Designing a nanobody against phosphoribosylanthranilate isomerase

A loop glutamate, met by both an arginine and a tyrosine of the starting nanobody, marks this site on phosphoribosylanthranilate isomerase from Bacteroidota. Around it lie more acidic side chains and stretches of exposed backbone. All structures and changes in binding here come from computation, not experiment.

Target sequence: MLKTKVKASSITNLTDARYFAAMGVEWLGFNLNSKEADVISTENFKEIEEWVEGVQIVAEYGDESWEKIREGVEEVVPNVVQLGGNYGVDEMLELPASVGVIKEIVIDQSSQPRDLLETMEEMEGHVQAYVLNFSANQINWQNLEQGKPFSVKDLTSMADQFPILIEMDLDVPQLEKCLQLEQLEGITVKGGEEEKTGFKSFDELDDFFDALMP

Starting nanobody: QVQLVESGGSLVQPGGSLRLSCAASGRTSLIKTMGWFRQAPGKEREFVAAINLKSGSTNYADSAKGRFTLSRDNTKNTVYLQMNSLKPDDTAVYYCAASRSRKIPVNAFLYNYWGQGTQVTVSS

Predicted starting complex, target first:
């Protein structure tokens, strides 16, 4: 069992899915965005779902329209769908009753804990967890240590109230600092090609996951 | 983070009663709702009942209403499911679940922590 829960995101193929499942991640996020060349087909998604156990299957549609997301979710009926910043409770209520939600909130330099807490409170009871995406705007652990856009203490306070996963580019020393924050529900790791993940090989991912092992 | 341990599952005759317990340990201040799901062989996991740990507010599935009672002991971080008038259709593995939401979810994929399950069998 890993030291914290891990969501593997942006997975586009079975090889990566099996790697992350073998590492004991809690969620496997699959790219179902039809606008991307490396999208997983509905058939491949269902086949992967049959071959992996002990993991929550997350459908990720990126910038697809709501109509396409809703129709896709109804077709594949994933365990969980990840929803971006434009979709809230009204959209969540249109989903099949069996489908959970992970809400992604992109963090930028104007993001304030008060506003984030308000957003999470509004969606309470409708989401399993919130992904705070720091990496989209290149906010790293050192920025939080300097209080920009807010501090590690602010993150801890929010994570004490809501189930938060952080998406952030972490090296091993930074991961170890992050793991000391027991309030966090978990972290994310990007799947896919080298430039998307920040890892050049499975060997580098192995080193990262070695730090997550007890 | 949070560990959930169920107990009390057993074999009983139709019409009998059982009391299930679920003890939470670890960082229990993180959980706001605790409850029960069940899964019969060949069926999907289904909601049974859950309770808001602070307010005591409850939600019961239709199949549980009138027969099952959920209660809590916050000093022991434990919830109890009293099951009366048991029927063969109640045969299932019962799973304790906990959510970080104050608003009781009925969807299993809105629950954050799960126990290993306890078997309840109702047969003559």
């Amino acid at each position: 069992m890993l030291k914290t829960k891990v969501k593997a995101s942006s997975i586009t193929n079975l090889t990566d899915a099996r790697y992350f499942a073998a590492m004991g991640v809690e969620w496997l996020g699959f790219n179902l965005n039809s606008k991307e060349a490396d999208v997983i087909s509905t058939e491949n998604f269902k086949e992967i779902e049959e071959w992996v156990e002990g993991v929550q299957i997350v459908a990720e549609y990126g910038d697809e329209s709501w109509e396409k997301i809703r129709e896709g979710v109804e077709e594949v009926v994933p365990n969980v769908v990840q929803l971006g910043g434009n979709y809230g409770v009204d959209e969540m209520l249109e989903l099949p009753a069996s489908v959970g939600v992970i809400k992604e909130i992109v963090i930028d330099q104007s993001s304030q804990p008060r506003d984030l807490l308000e957003t999470m409170e509004e969606m309470e009871g409708h989401v399993q967890a919130y992904v705070l995406n720091f990496s989209a705007n290149q906010i790293n652990w050192q920025n939080l240590e300097q209080g920009k856009p807010f501090s590690v203490k602010d993150l801890t306070s929010m994570a004490d109230q809501f189930p938060i996963l952080i998406e952030m580019d972490l090296d091993v020393p930074q991961l170890e600092k992050c793991l000391q924050l027991e309030q966090l529900e978990g972290i994310t790791v990007k799947g896919g090609e080298e430039e998307k993940t920040g890892f050049k090989s499975f060997d580098e991912l192995d080193d990262f996951f070695d730090a997550l092992m007890p | 983070q949070v560990q959930l341990v169920e107990s009390g599952g057993s074999l009983v005759q139709p019409g009998g009663s059982l009391r299930l317990s679920c003890a939470a340990s670890g960082r229990t201040s993180l959980i706001k709702t605790m409850g029960w799901f069940r899964q019969a062989p060949g069926k999907e996991r289904e909601f049974v009942a859950a309770i808001n740990l602070k307010s005591g507010s409850t939600n019961y599935a239709d199949s549980a209403k009138g027969r099952f009672t959920l209660s809590r002991d916050n000093t022991k971080n434990t919830v109890y499911l009293q099951m009366n008038s048991l029927k063969p259709d109640d045969t299932a593995v019962y799973y304790c679940a906990a959510s970080r939401s104050r608003k009781i979810p009925v969807n299993a994929f809105l629950y954050n922590y799960w126990g290993q399950g306890t078997q309840v069998t109702v047969s003559s």

Numbering is sequential along each chain, not by an antibody scheme. Target residues are marked as such, and the glutamate is target Glu185. All other residues belong to the nanobody, whose binding loops are CDR1, CDR2 and CDR3. Each step is made from and compared with the parent, the best design so far.

1. What do Leu30Met in CDR1 and Asn107Tyr in CDR3 do? Result: The variant ranks far worse, and the parent stays. Asn107 hydrogen-bonds to the backbone of target Ala97 and Val99 and rests against Ser98, whereas tyrosine only leans on target Ala97. Nearby, Phe109 slips off target Gln56 and Asn79, while residue 30 trades target Asp160 for Gln183. The lost hydrogen bonds are a plausible cause, though this step cannot separate the mutations.

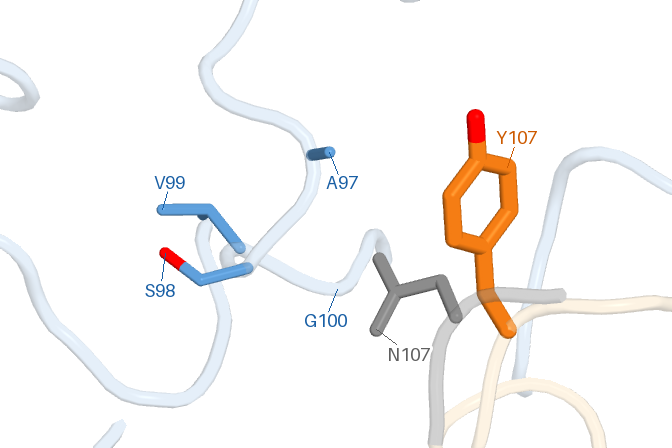
Asn107Tyr, with the old side chain gray, the new one orange, and target Ala97, Ser98, Val99 and Gly100 blue. These views use one predicted model apiece and draw its polar contacts as dashes; some don't hold up in repeat predictions, and the text doesn't count them.

2. How does the design fare with Leu30Arg in CDR1 and Gly56Asp in CDR2? Result: It is predicted to bind much more weakly, so neither is kept. Leu30 lies against target Asp160, and Gly56 has no lasting contact. Arginine might seem to suit an acidic neighbour, but the variant cannot be placed reliably on the target, leaving the cause open.

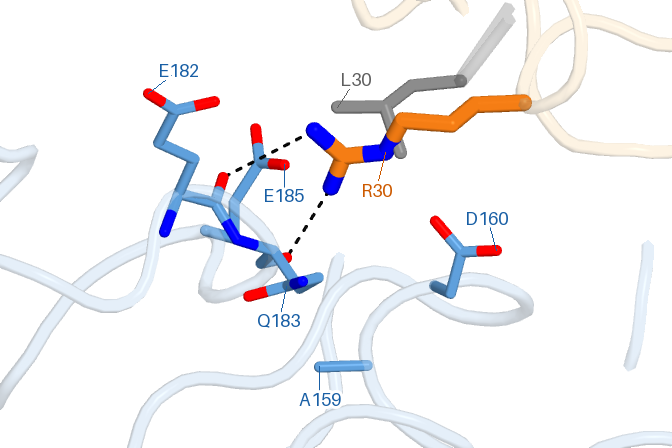
Leu30Arg beside target Asp160, Glu182 and Gln183.

3. What follows from Arg27Gly in CDR1 with Ser101Leu in CDR3? Result: The modelled interaction gets far weaker, and both are dropped. In the parent, Arg27 hydrogen-bonds to the backbone of target Glu182, and Ser101 to that of target Gly125. Neither replacement has a side chain able to do this. That may explain the loss, but no dependable model of the new complex emerges.

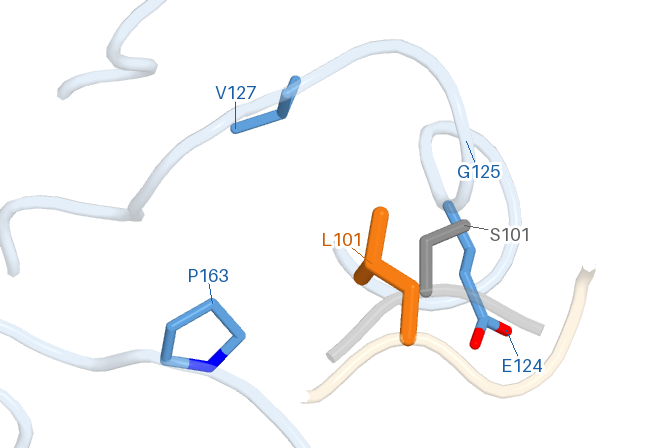
Ser101Leu near target Glu124, Gly125, Val127 and Pro163.

4. What if Arg27Glu in CDR1 is paired with Tyr111Glu in CDR3? Result: The pair is predicted to be strongly deleterious and is discarded. Arg27 sits against target Glu182 and Gln183, while Tyr111 only grazes target Gln128. The variant's position is uncertain, but reversing a positive charge beside an acidic loop could well cause repulsion.

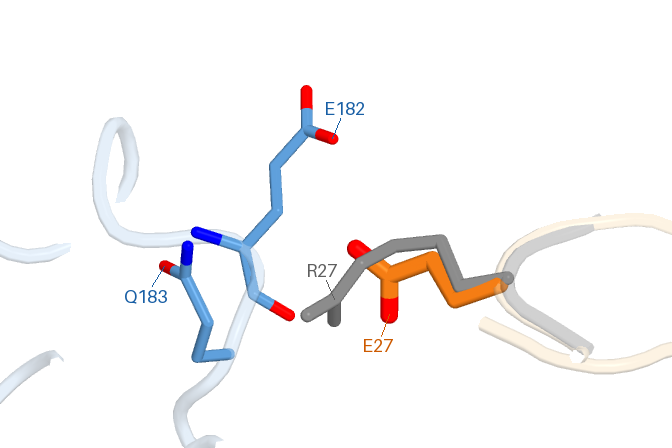
Arg27Glu, overlaid on the parent's pose, with target Glu182 and Gln183.

5. How do Ser29Asp in CDR1 and Lys54Ser in CDR2 affect the design? Result: It ranks better and becomes the parent. Neither position touches the target steadily, before or after. Elsewhere, Leu30 gains contact with target Gln183, and Arg27 stops resting on target Glu182. A small adjustment of CDR1 may be involved, but the contacts offer no clear explanation.

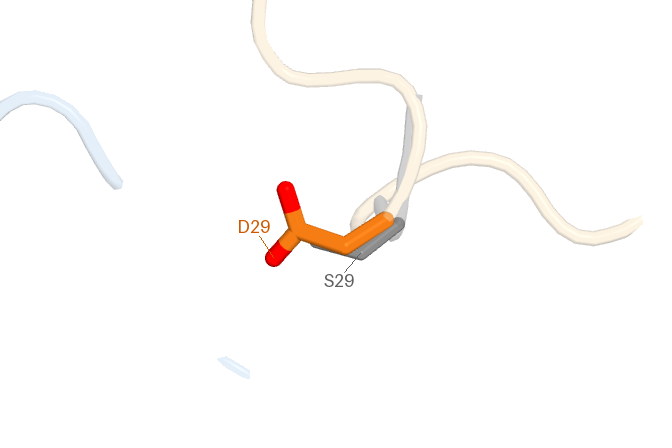
Ser29Asp, with no target residue close enough to draw.

6. What comes of Leu110Glu and Tyr113Val, both in CDR3? Result: This is expected to be a much weaker binder, and the parent stands. Leu110 nestles against target His126 and Val127, while Tyr113 lies against target Lys5 and hydrogen-bonds to target Glu185. No trustworthy arrangement is found for the variant. Glutamate probably puts a charge where a nonpolar group fits, and valine lacks both the reach and the hydroxyl of tyrosine.

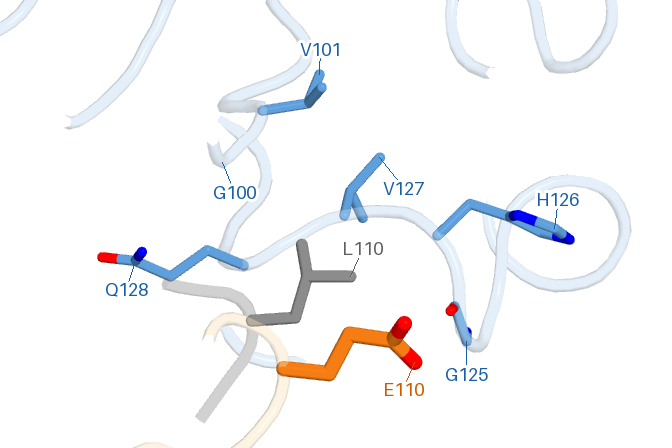
Leu110Glu among target Gly100, His126, Val127 and Gln128.

7. What happens with Phe109Leu and Tyr113Phe in CDR3? Result: The design ranks far worse and is set aside. Leu109 keeps the backbone hydrogen bond to target Gln128 but loses the ring's packing against target Gln56, Asn79 and Val80. Phe113, lacking a hydroxyl, cannot hydrogen-bond to target Glu185 and hardly reaches it. Both mutations look conservative, yet each removes a specific interaction, and either could be responsible.

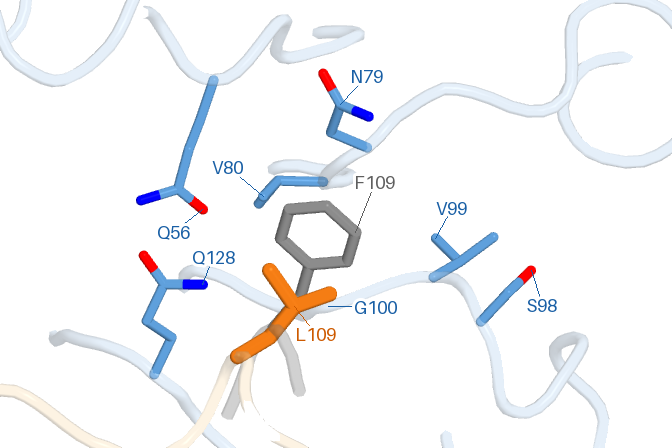
Phe109Leu with target Gln56, Asn79, Val80 and Gln128.

8. Where do Arg27Gln in CDR1 and Lys103Asn in CDR3 lead? Result: Predicted binding is far weaker, so the parent is retained. In this parent, Arg27 forms a salt bridge with target Asp160, and Lys103 brushes target Glu124 and Gly125. The new contacts cannot be read with confidence, but removing positive charges that face an acidic surface plausibly costs attraction.

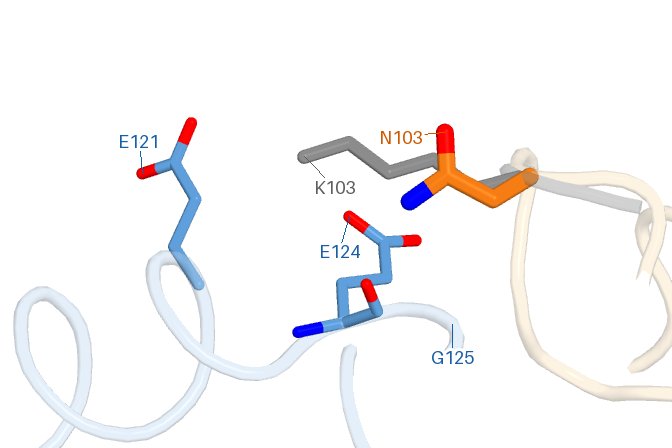
Lys103Asn, overlaid on the parent's pose, with target Glu121, Glu124 and Gly125.

9. What is the effect of Ser101Asn and Leu110Tyr in CDR3? Result: Together they are predicted to be highly deleterious, and neither is kept. Asn101 preserves the hydrogen bond to target Gly125. Tyr110 spreads beyond target His126 and Val127 onto Gly100 and Gln128, and bonds to the backbone of target His126. However, Asn107 loses its hold on target Ser98 and Val99, and Tyr113 leaves target Lys5. The larger side chains may win local contacts by unseating the rest of the loop.

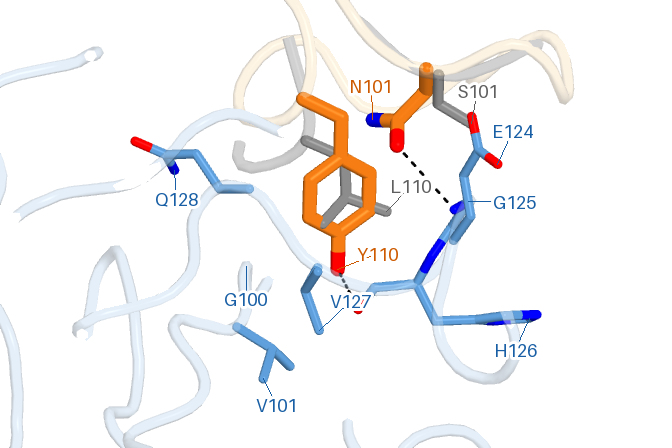
Leu110Tyr and Ser101Asn with target Gly100, Glu124, Gly125, His126, Val127 and Gln128.

10. How does Leu30Asn in CDR1 combine with Arg100Phe in CDR3? Result: The variant ranks far worse and is dropped. Arg100 forms a salt bridge with target Glu185 and hydrogen-bonds to the backbone of target Ala159, Phe162 and Gln183. A phenyl ring can do neither. Asn30 may also give up leucine's packing against target Asp160 and Gln183, though the new complex is too uncertain to tell.

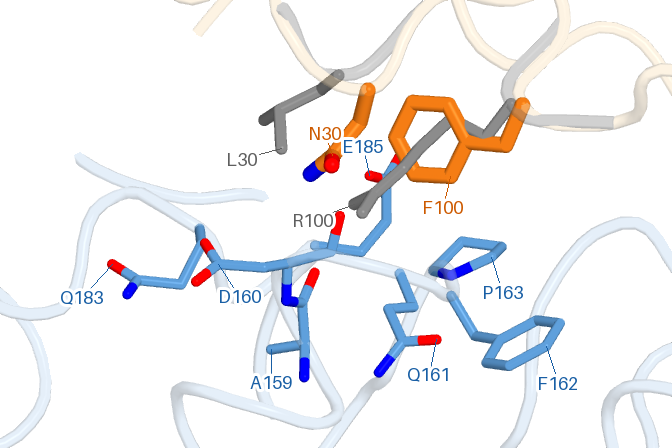
Arg100Phe and Leu30Asn, overlaid on the parent's pose, with target Ala159, Asp160, Phe162, Gln183 and Glu185.

11. What does Ser55Asp in CDR2 do on its own? Result: The design is predicted to bind more tightly and becomes the parent. Neither serine nor aspartate makes a steady contact with the target. The gain belongs to this mutation, but the contacts do not explain it.

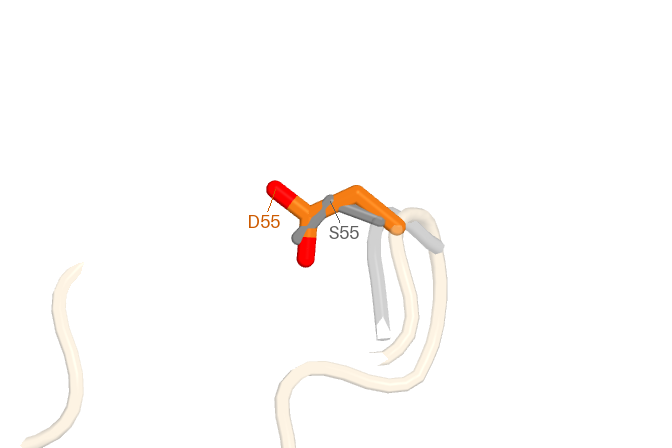
Ser55Asp, with no target residue near enough to show.

12. What about Lys103Thr and Asn112Leu in CDR3? Result: The modelled interaction gets weaker, and the parent stays. Position 103 remains at the fringe, near target Glu124. Asn112 hydrogen-bonds to the backbone of target Gln128 and, through its own backbone, to target Lys5. Leucine replaces these bonds with packing against target Gln128, Pro163 and Glu185, while Ser101 and Asn107 also lose hydrogen bonds. The added packing seems not to repay the polar losses.

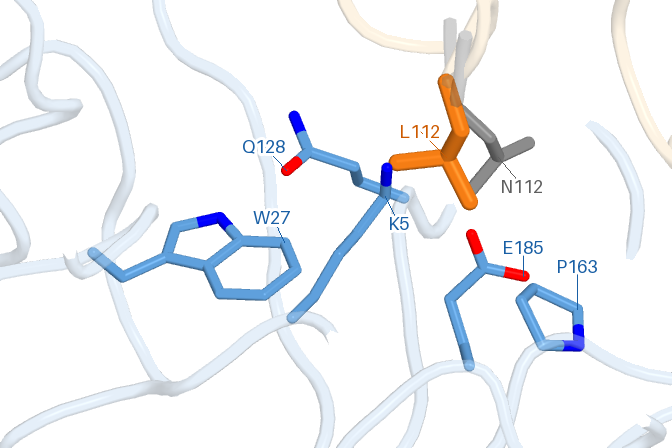
Asn112Leu with target Lys5, Gln128, Pro163 and Glu185.

13. How do Arg100Tyr and Phe109Tyr in CDR3 fare? Result: The variant is expected to be a far weaker binder and is not kept. Tyr100 still lies against target Phe162 and Pro163, but arginine's bonds to the target backbone vanish, and the salt bridge to target Glu185 becomes a hydrogen bond. Tyr109 keeps phenylalanine's contacts and adds a hydrogen bond to target Asn79. This points toward position 100, without isolating it.

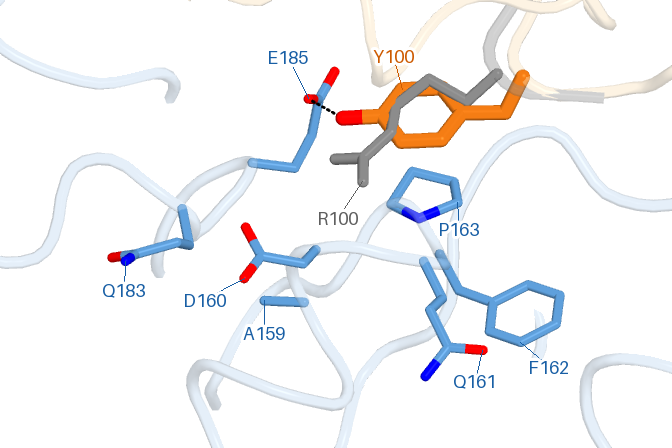
Arg100Tyr with target Ala159, Phe162, Pro163, Gln183 and Glu185.

14. What changes with Ala108Pro and Tyr111Leu in CDR3? Result: The pair is predicted to be beneficial, and both pass into the parent. Position 108 has no steady target contact either way, and leucine skims target Gln128 as tyrosine does. Proline restricts the backbone and might steady the loop between Asn107 and Phe109, but the contacts give no reason to credit either mutation.

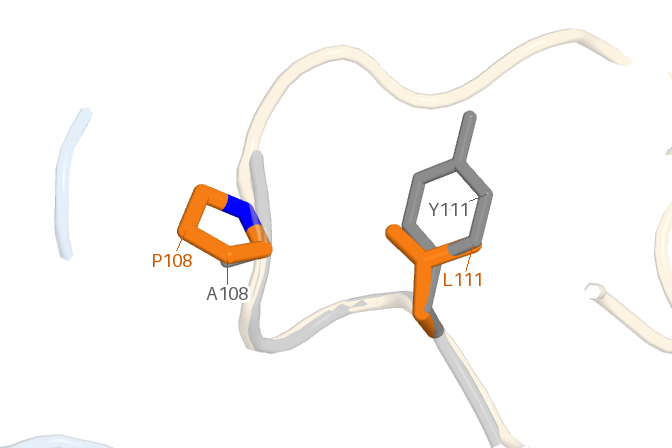
Tyr111Leu and Ala108Pro, with no target residue within drawing range.

15. What does Leu111Gln in CDR3 bring? Result: It is predicted to be neutral, so the parent keeps leucine. Both side chains make only glancing contact with target Gln128. Since polar and nonpolar residues rank about the same, this side chain probably contributes little directly.

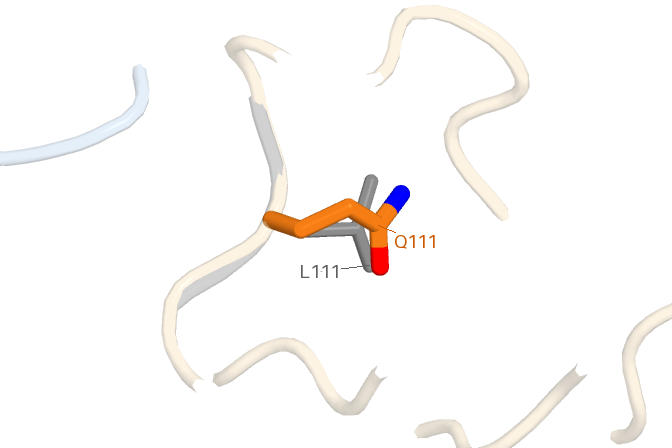
Leu111Gln, with no target residue close enough to appear.

16. How does the design respond to Asn107Leu and Leu110Ala in CDR3? Result: It ranks far worse, and both are discarded. Leucine cannot reproduce asparagine's hydrogen bonds to target Ala97 and Val99, and alanine is probably too short to cover target Gly100, His126 and Val127 as Leu110 does. This is inferred from the parent, because the variant has no reliable placement.

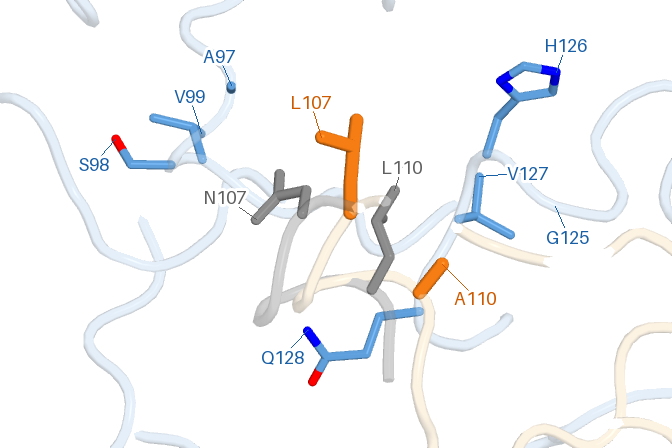
Leu110Ala and Asn107Leu with target Ala97, Ser98, Val99, His126 and Val127.

17. What does Asn107Tyr in CDR3 do alone? Result: The design is predicted to bind much more weakly, and asparagine stays. Hydrogen bonds to target Ala97 and Val99 give way to simple contact with target Ala97. Phe109 also shifts from target Gln56, Asn79 and Val80 to target Val99 and Gly100. The bulky ring appears to disturb its neighbour as well as its own site, which could account for step 1.

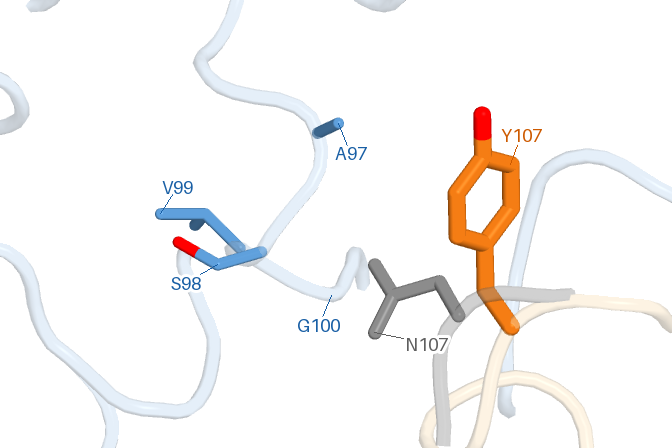
Asn107Tyr beside target Ala97, Ser98, Val99 and Gly100.

18. What is the effect of Tyr113Leu in CDR3? Result: The modelled interaction gets far weaker, and the parent stands. Tyrosine lies against target Lys5 and Glu185 and hydrogen-bonds to the latter, while the leucine variant cannot be positioned with confidence. Valine, phenylalanine and leucine all lack the hydroxyl, so its loss is a plausible link with steps 6 and 7.

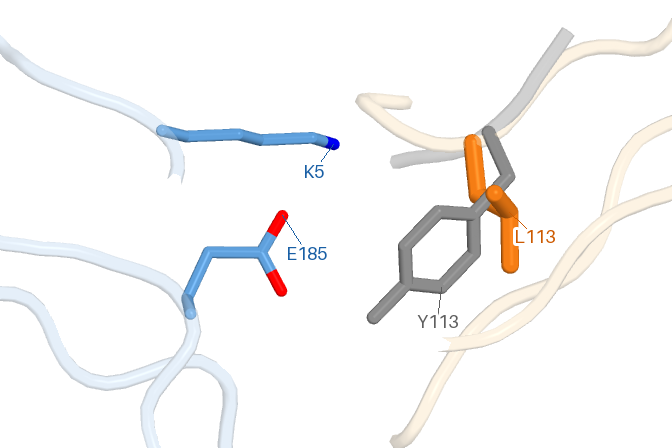
Tyr113Leu with target Lys5 and Glu185.

The best design overall comes from step 14 and carries Ser29Asp, Lys54Ser, Ser55Asp, Ala108Pro and Tyr111Leu. It ranks far better than the start, and its interface is predicted with confidence.

Final nanobody: QVQLVESGGSLVQPGGSLRLSCAASGRTDLIKTMGWFRQAPGKEREFVAAINLSDGSTNYADSAKGRFTLSRDNTKNTVYLQMNSLKPDDTAVYYCAASRSRKIPVNPFLLNYWGQGTQVTVSS

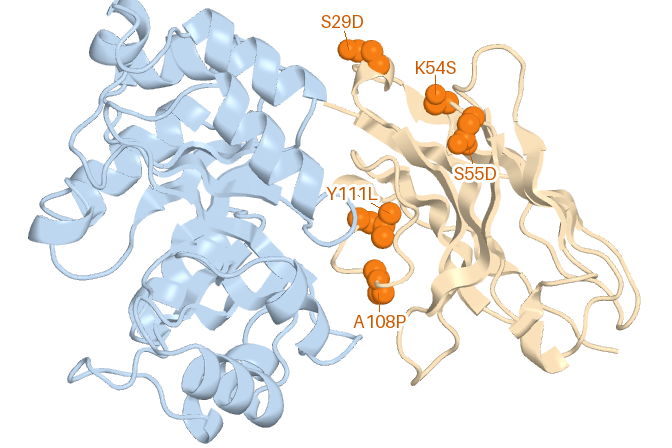
The whole final complex, with the target pale blue, the nanobody pale orange, and side chains that differ from the start as orange spheres.

What does this target want from a binder? The predictions favor a CDR3 that hydrogen-bonds to exposed target backbone and engages target Glu185. Single mutations give the firmest support to a compact amide at 107, facing target Ala97 and Val99, and to tyrosine at 113, reaching target Glu185.

Paired mutations suggest, less certainly, arginine at 100 for its salt bridge and backbone bonds, small polar residues at 101 and 112, an aromatic ring at 109, and a medium nonpolar side chain at 110. In CDR1, the favored designs keep Arg27 and Leu30 beside target Asp160. Arg102 forms salt bridges with target Glu121 and Glu124 in the final model but is never varied.

The predictions disfavor removing positive charges that face the acidic loops, trading hydrogen bonds for bulk, and enlarging side chains merely to add contacts. Net charge alone is a poor guide, since the best design is more negative than the start and even places Asp29 near target Asp160. The predicted gains all come from positions with little or no direct contact, with the central contact residues left unchanged.